# Mutating a minibinder against the enamine deaminase RidA

The target is RidA from Actinomycetota, a member of an enzyme family that hydrolyses reactive enamine and imine intermediates.

Target sequence: MAKRRQVIDVPGVRHGTAPIPMGIRIGNMVYSSGVHGMDPESGQVPEDPARQVELVFQHMRTIVENAGGTTDDIAMVIFNLTDDAHRPLVHAEWIKMFPHDDDRPARNTHIMPLGMGMIIHVLMTAVLE

The starting design is a helical minibinder of 63 residues: DKAFEQFAKDFAELAEKLKKEYGLTDKQVKSFLYYARAKGAKTDEELIAAGKTYVKILRNDFN

Predicted complex (target, then binder):
Amino acid sequence: MAKRRQVIDVPGVRHGTAPIPMGIRIGNMVYSSGVHGMDPESGQVPEDPARQVELVFQHMRTIVENAGGTTDDIAMVIFNLTDDAHRPLVHAEWIKMFPHDDDRPARNTHIMPLGMGMIIHVLMTAVLE
Amino acid sequence: DKAFEQFAKDFAELAEKLKKEYGLTDKQVKSFLYYARAKGAKTDEELIAAGKTYVKILRNDFN
């Protein structure tokens, strides 16, 4: 019996003991769980919020590439931040990954409490060809 | 973490001036200093330029 969901891993990054994958693929659709800024080498979320944001973008790339796509296939990113003060950090990485103003994913940002030292986590969807 | 603390100390007086100039909260000025350090700011002029960009994004990028 073939599984419908292909689990997408980011080596070294996980949600503690929570039984959820970093992402899944069904057909040409990719969905992530909450992508947080965990350092895959240490297994820790760094205190530096710029580093957390950088790692979140790194992990989004890893998810979509391990699913068989590229960052061109990212359709929507929902950013969840602990404080609006962090939006310029996100902006810096956003324009680096998506430098062409006529070729960017949909984006939405919410402010909410996050645990475990996170200042950011994201939900990402991608559509592969 | 200790590298950030040194950066913040080096720019403490200028950061306080910019905080007052732009009306930033304590959390905003701390996040601004992380932003500026990540952008490679090393001089007063570079910190001031980073501050203009940080505030522009903070107040004009709504989503």

The site centres on a target helix running from Asp84 to Ala92, flanked by Asp48 and Pro49 and by a strand carrying Arg107 to Thr109. The binder meets it with its second helix (including positions 27 to 39), its third helix (including 54 to 58) and its C-terminal tail (61 to 63). All structures and outcomes here are computed, not measured. Each trial mutates the best design so far, called the template.

## Trial 1: Ser31Ile

Binder Ser31 rests against target Ala85 and hydrogen-bonds to its backbone and to His86. Given Ser31Ile, the variant is expected to far surpass the starting design in binding, and it becomes the template. Isoleucine gives up the hydrogen bonds but packs against target Ala85, His86 and Leu89, suggesting that a well-fitted nonpolar group is worth more here.

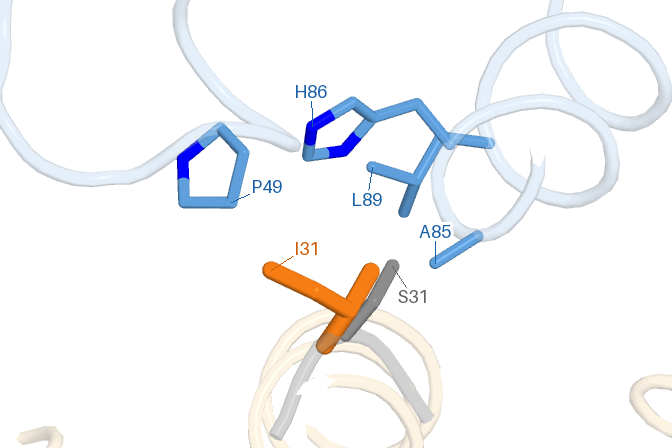
Ser31Ile, with the old side chain gray, the new one orange, and target Pro49, Ala85, His86 and Leu89 blue. Each close-up shows one of several predicted models, with close polar atoms joined by dashes; a bond that most other predictions lack is treated as absent in the text.

## Trial 2: Lys27Glu + Asp61Lys

Binder Lys27 forms a salt bridge with target Asp83, while binder Asp61 pairs with target Arg107 and makes a backbone hydrogen bond to Arg87. Carrying both charge reversals, the complex appears less stable than the template. Glu27 hardly reaches its former partner, and Lys61 pairs with target Asp84 but lies near the positive Arg87. Either charge mismatch could be responsible.

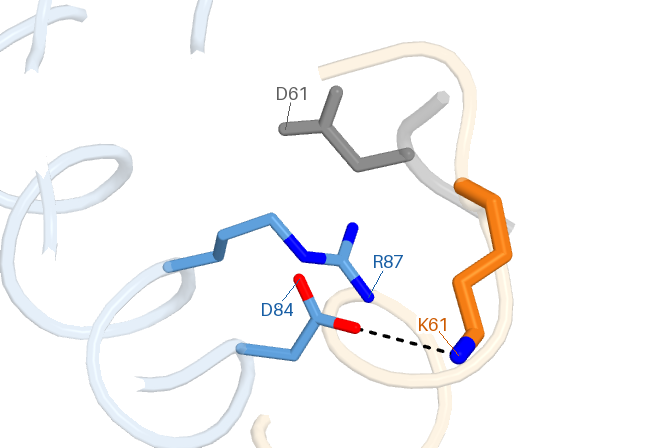
Asp61Lys beside target Asp84 and Arg87, with the old binder laid onto the new pose.

## Trial 3: Tyr54Lys

Binder Tyr54 lies against target Pro88 and hydrogen-bonds to the backbone of Ala85. By the model's reckoning, the Tyr54Lys variant is a far weaker binder than the template. No reliable bound arrangement emerges, probably because a flexible, charged chain cannot replace a ring that holds a hydroxyl in position.

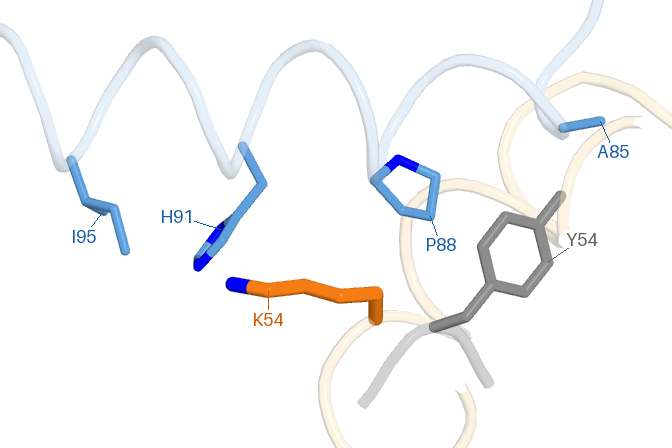
Tyr54Lys laid onto the template's pose, near target Ala85, Pro88, His91 and Ile95.

## Trial 4: Asn63Gln

The binder's terminal Asn63 touches target Asn108 and hydrogen-bonds with Arg107 and Thr109. Given Asn63Gln, the variant is expected to roughly equal the template in binding, and Asn63 is retained. The longer glutamine makes no lasting contact, so the asparagine's interactions may contribute little.

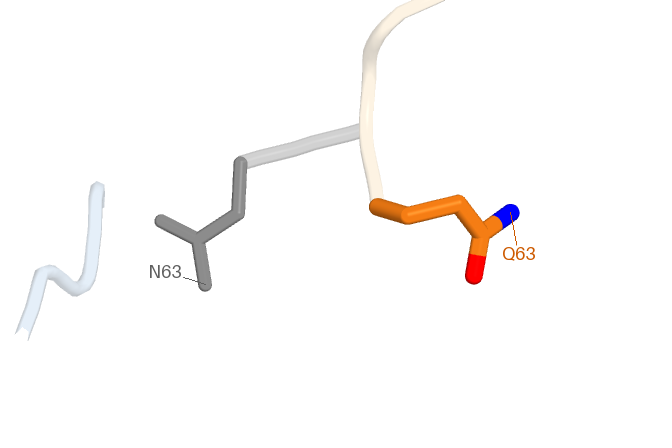
Asn63Gln, with the old binder laid onto the new pose and no target residue close enough to draw.

## Trial 5: Gln28Val + Lys39Gln

Binder Gln28 only grazes target Ala85, and binder Lys39 has no consistent partner. Carrying both mutations, the complex appears more stable, and this variant becomes the template. Val28 packs against target Ala85 and Gln39 brushes Ala92, although a few contacts lapse, including the bridge from binder Asp61 to target Arg107. Added nonpolar packing is a plausible cause, but neither mutation is tested alone.

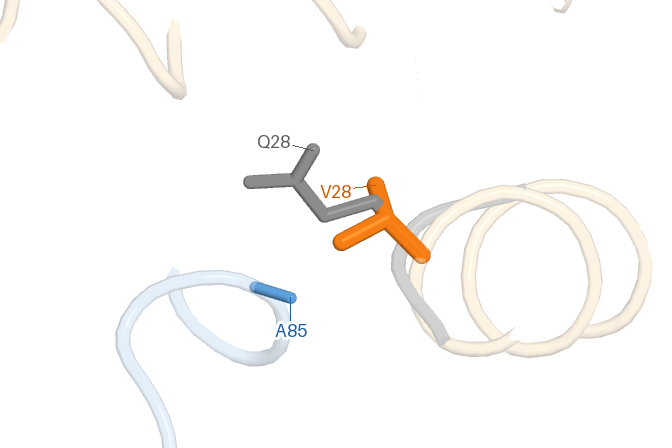
Gln28Val beside target Ala85.

## Trial 6: Ile31Val + Tyr35Gln

Binder Ile31 now contacts target Ala85 and His86, while binder Tyr35 covers target Pro88 and Leu89. By the model's reckoning, the double mutant binds far more weakly than the template. It cannot be placed with confidence. Both mutations remove nonpolar surface from the middle of the interface, which may explain the loss.

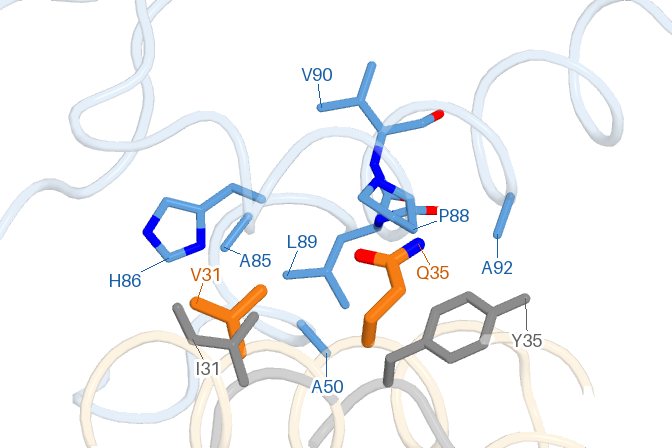
Ile31Val + Tyr35Gln laid onto the template's pose, near target Ala85, His86, Pro88 and Leu89.

## Trial 7: Leu58Phe + Asp61Tyr

Binder Leu58 touches target Asp84, and binder Asp61 makes a backbone hydrogen bond to target Arg87. Given these two aromatic replacements, binding is expected to fall far short of the template's. The binder shifts, bringing Phe58 onto target Pro88 and Tyr61 onto target Ile95, and its Asn63 loses a hydrogen bond to target Arg107. The original arrangement may lack room for the added bulk.

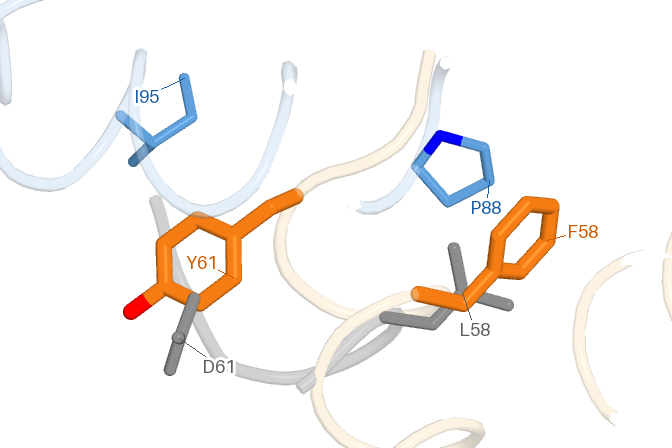
Leu58Phe + Asp61Tyr near target Pro88 and Ile95, with the old binder laid onto the new pose.

## Trial 8: Tyr54Ala

This mutation trims binder Tyr54, which engages target Pro88 and the Ala85 backbone, to a methyl group. The resulting complex appears far less stable than the template. Alanine still touches target Pro88, and new contacts form elsewhere, but they seem unable to make up for the missing ring and hydrogen bond.

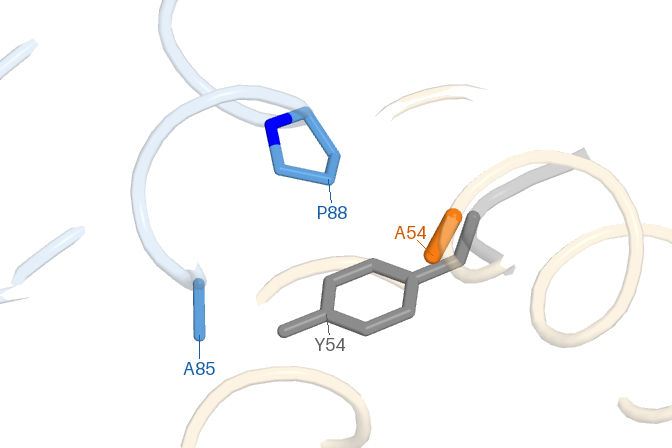
Tyr54Ala beside target Ala85 and Pro88.

## Trial 9: Tyr34Lys

Binder Tyr34 lies across target Asp48 and Pro49. The Tyr34Lys variant is modelled as a much weaker binder than the template, with no dependable placement. Although lysine could in principle pair with the aspartate, this patch appears to need the broad packing surface of a ring more than an opposite charge.

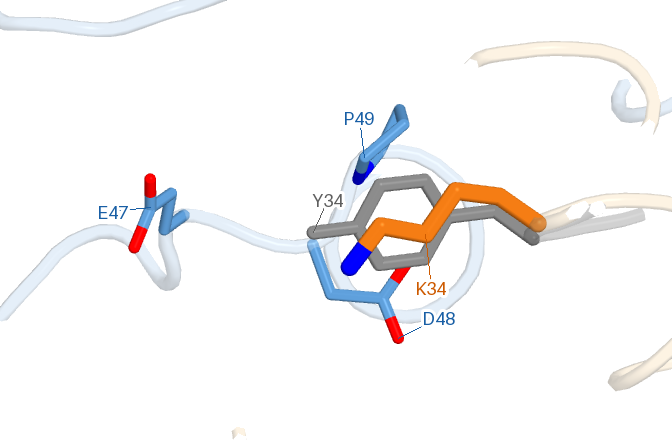
Tyr34Lys beside target Glu47, Asp48 and Pro49.

## Trial 10: Ile31Thr + Ala38Gln

Binder Ile31 sits against target Ala85 and His86, while binder Ala38 just reaches target Ala50. Given both mutations, the variant is expected to fall well short of the template in binding. Gln38 packs against target Ala50, but Thr31 keeps only the Ala85 contact, which binder Val28 loses. A smaller, more polar residue at 31 is a likely cause, though the glutamine may contribute.

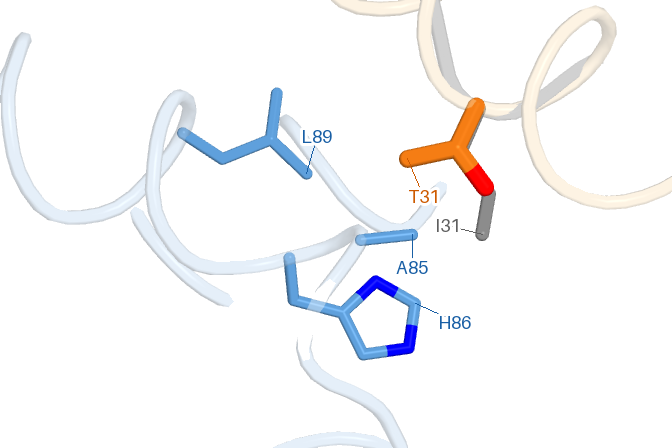
Ile31Thr beside target Ala85, His86 and Leu89.

## Trial 11: Ile31Leu

Here binder Ile31, the partner of target Ala85 and His86, is exchanged for its isomer. Carrying Ile31Leu, the complex appears far less stable than the template. Leucine touches the same residues, so the contacts do not explain the result. Isoleucine's branching close to the backbone may give a better fit.

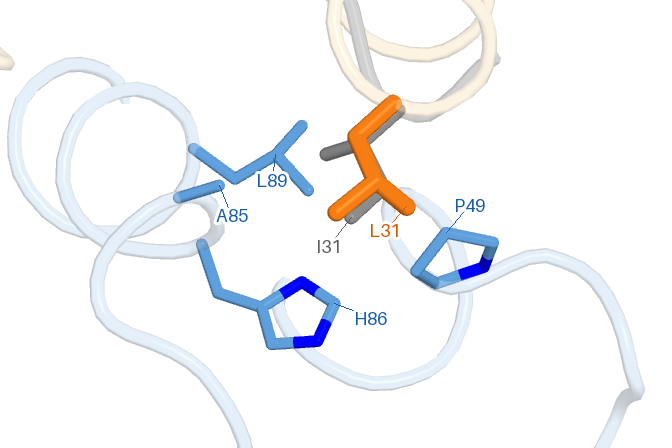
Ile31Leu among target Pro49, Ala85, His86 and Leu89.

## Trial 12: Tyr35Val

Binder Tyr35 spans target Pro88 and Leu89. By the model's reckoning, the Tyr35Val variant is a far weaker binder than the template. No convincing complex forms in the prediction. Valine is nonpolar but probably too short to cover this surface, and it is also less suited to a helix.

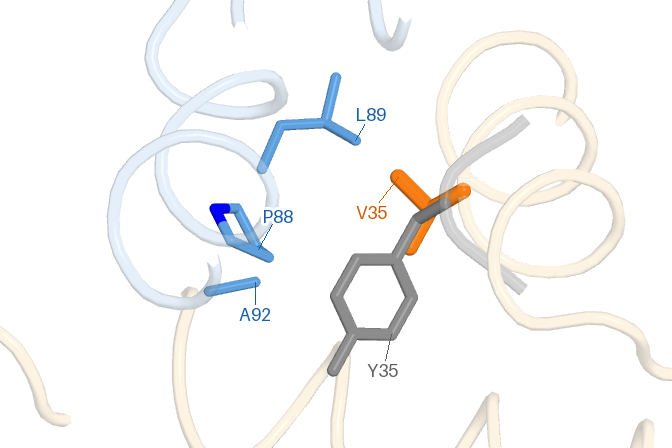
Tyr35Val beside target Pro88, Leu89 and Ala92.

## Trial 13: Asn63Asp

In the current template, binder Asn63 makes only a backbone hydrogen bond to target Arg107. Given Asn63Asp, the variant is expected to surpass the template in binding, and it takes over that role. Asp63 forms salt bridges with target Arg87 and Arg107, and both packs and hydrogen-bonds with Asn108 and Thr109. Since the side chain hardly changes in size, its new negative charge is probably what secures the tail.

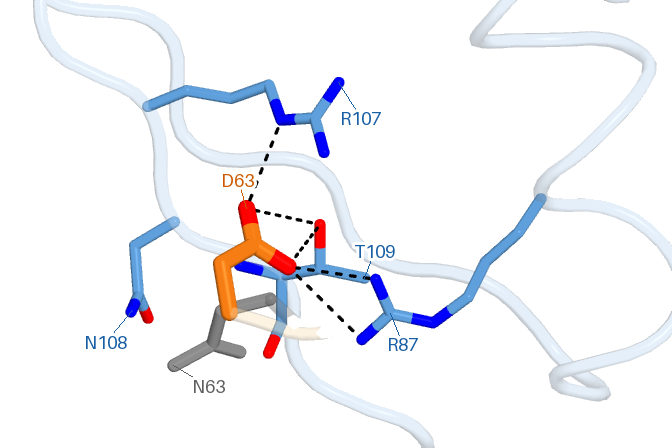
Asn63Asp among target Arg87, Arg107, Asn108 and Thr109.

## Trial 14: Tyr35Val + Asp63Tyr

Binder Tyr35 covers target Pro88 and Leu89, and binder Asp63 engages the target's two arginines and its strand. Carrying both mutations, the complex appears much less stable than the template, and its geometry is uncertain. Tyr35Val was already very damaging alone, so the effect of Asp63Tyr cannot be separated.

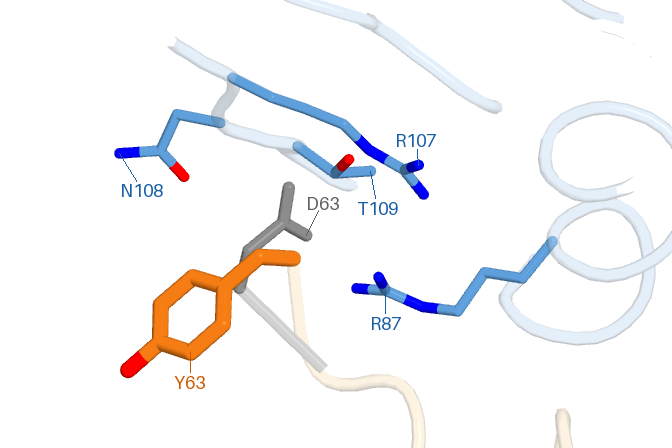
Asp63Tyr among target Arg87, Arg107, Asn108 and Thr109.

## Trial 15: Tyr35Arg + Tyr54Met

Both binder tyrosines contact target Pro88, with Tyr35 also reaching Leu89 and Tyr54 the Ala85 backbone. The double mutant is predicted to bind far more weakly than the template and finds no well-defined position. Flexible chains presumably substitute poorly for the rings around the proline, and methionine cannot donate the hydrogen bond.

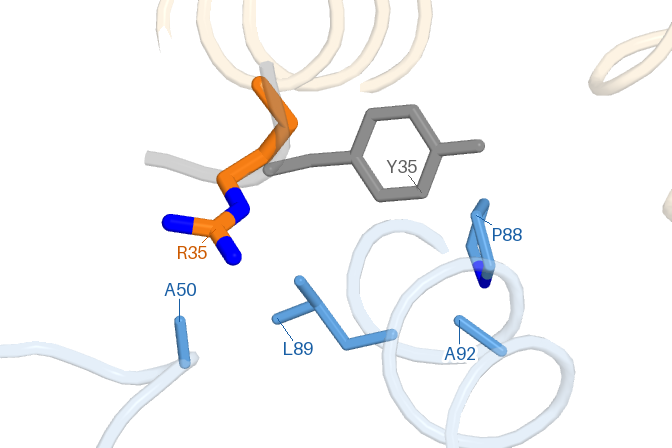
Tyr35Arg beside target Ala50, Pro88, Leu89 and Ala92.

## Trial 16: Asp61Gly + Phe62Asp

Binder Asp61 now hydrogen-bonds to target His91, while binder Phe62 skims target Arg87. Given both mutations, the variant is expected to fall short of the template in binding. Asp62 gains a salt bridge with target Arg87, but Gly61 has no stable contact and binder Asp63 loses its backbone hydrogen bond to target Asn108. The pair may loosen the tail more than the new bridge steadies it.

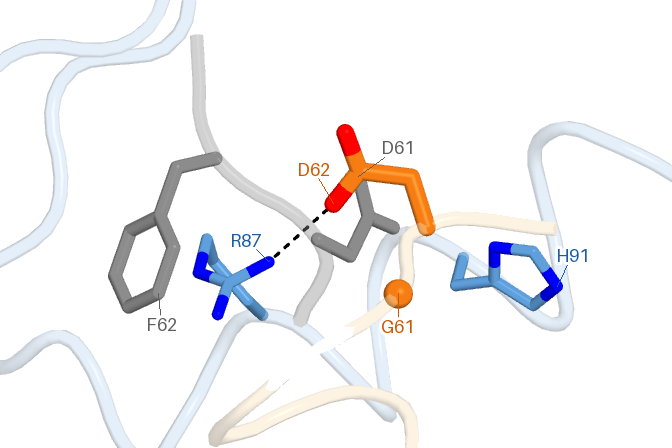
Asp61Gly + Phe62Asp near target Arg87 and His91, with the old binder laid onto the new pose.

## Trial 17: Tyr54Trp + Asp61Gln

Binder Tyr54 touches target Pro88 and bonds to the Ala85 backbone, while binder Asp61 bonds to target His91. Carrying both mutations, the complex appears far less stable than the template. Gln61 keeps its hydrogen bond, whereas Trp54 packs against target Ala85 and Pro88 without one. The missing tyrosine hydroxyl is a likely cause, though the lost charge at 61 may also matter.

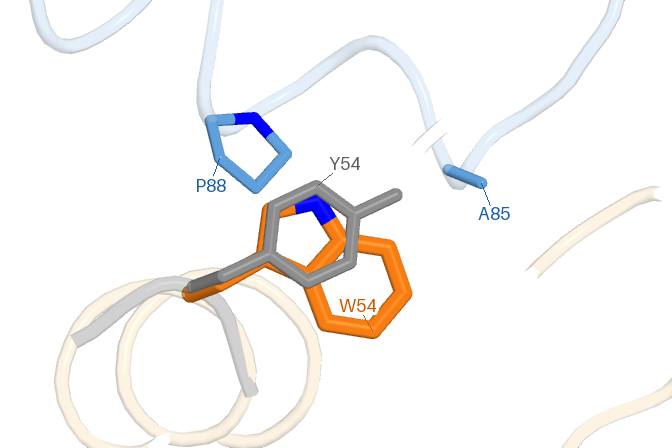
Tyr54Trp beside target Ala85 and Pro88.

## Trial 18: Asp61Tyr

Binder Asp61, hydrogen-bonded to target His91, is now mutated alone. By the model's reckoning, the Asp61Tyr variant is a weaker binder than the template. Tyrosine packs against the histidine instead of bonding to it, suggesting that a small acidic residue better suits this position near the target's arginines.

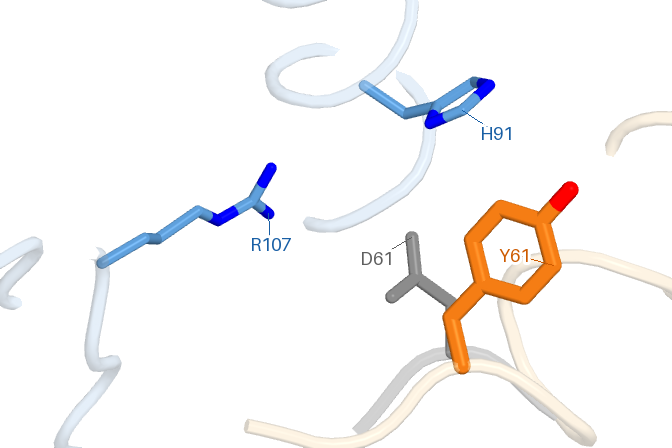
Asp61Tyr beside target His91 and Arg107.

## Ser31Ile + Gln28Val + Lys39Gln + Asn63Asp

The best design overall comes from trial 13 and carries these four mutations. Its interface is modelled with confidence, and it is predicted to bind far better than the starting design.

Final sequence: DKAFEQFAKDFAELAEKLKKEYGLTDKVVKIFLYYARAQGAKTDEELIAAGKTYVKILRNDFD

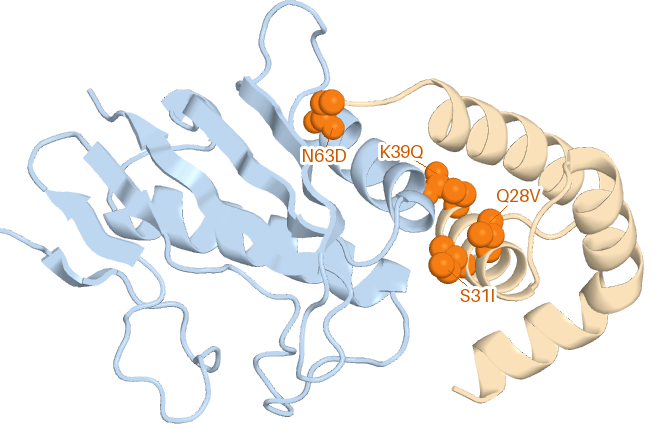
The whole final complex, with the target pale blue, the binder pale orange and the side chains that differ from the start as orange spheres.

## What RidA wants from a binder

The predictions favor a closely fitted, largely nonpolar core built on three binder tyrosines. Tyr34 lies over target Asp48 and Pro49, Tyr35 covers target Pro88 and Leu89, and Tyr54 combines packing on target Pro88 with a hydrogen bond to the Ala85 backbone. Binder position 31 favors isoleucine specifically, against target Ala85 and His86. Binder Val28 extends this patch, though its benefit is seen only together with Gln39.

Around the core, the predictions favor complementary polar groups: binder Asp63 at target Arg87 and Arg107, binder Asp61 at target His91 and, less certainly, binder Lys27 opposite target Asp83. They argue against replacing the tyrosines with small or flexible side chains, treating leucine as equivalent to isoleucine at 31, or placing a bulky ring at 61.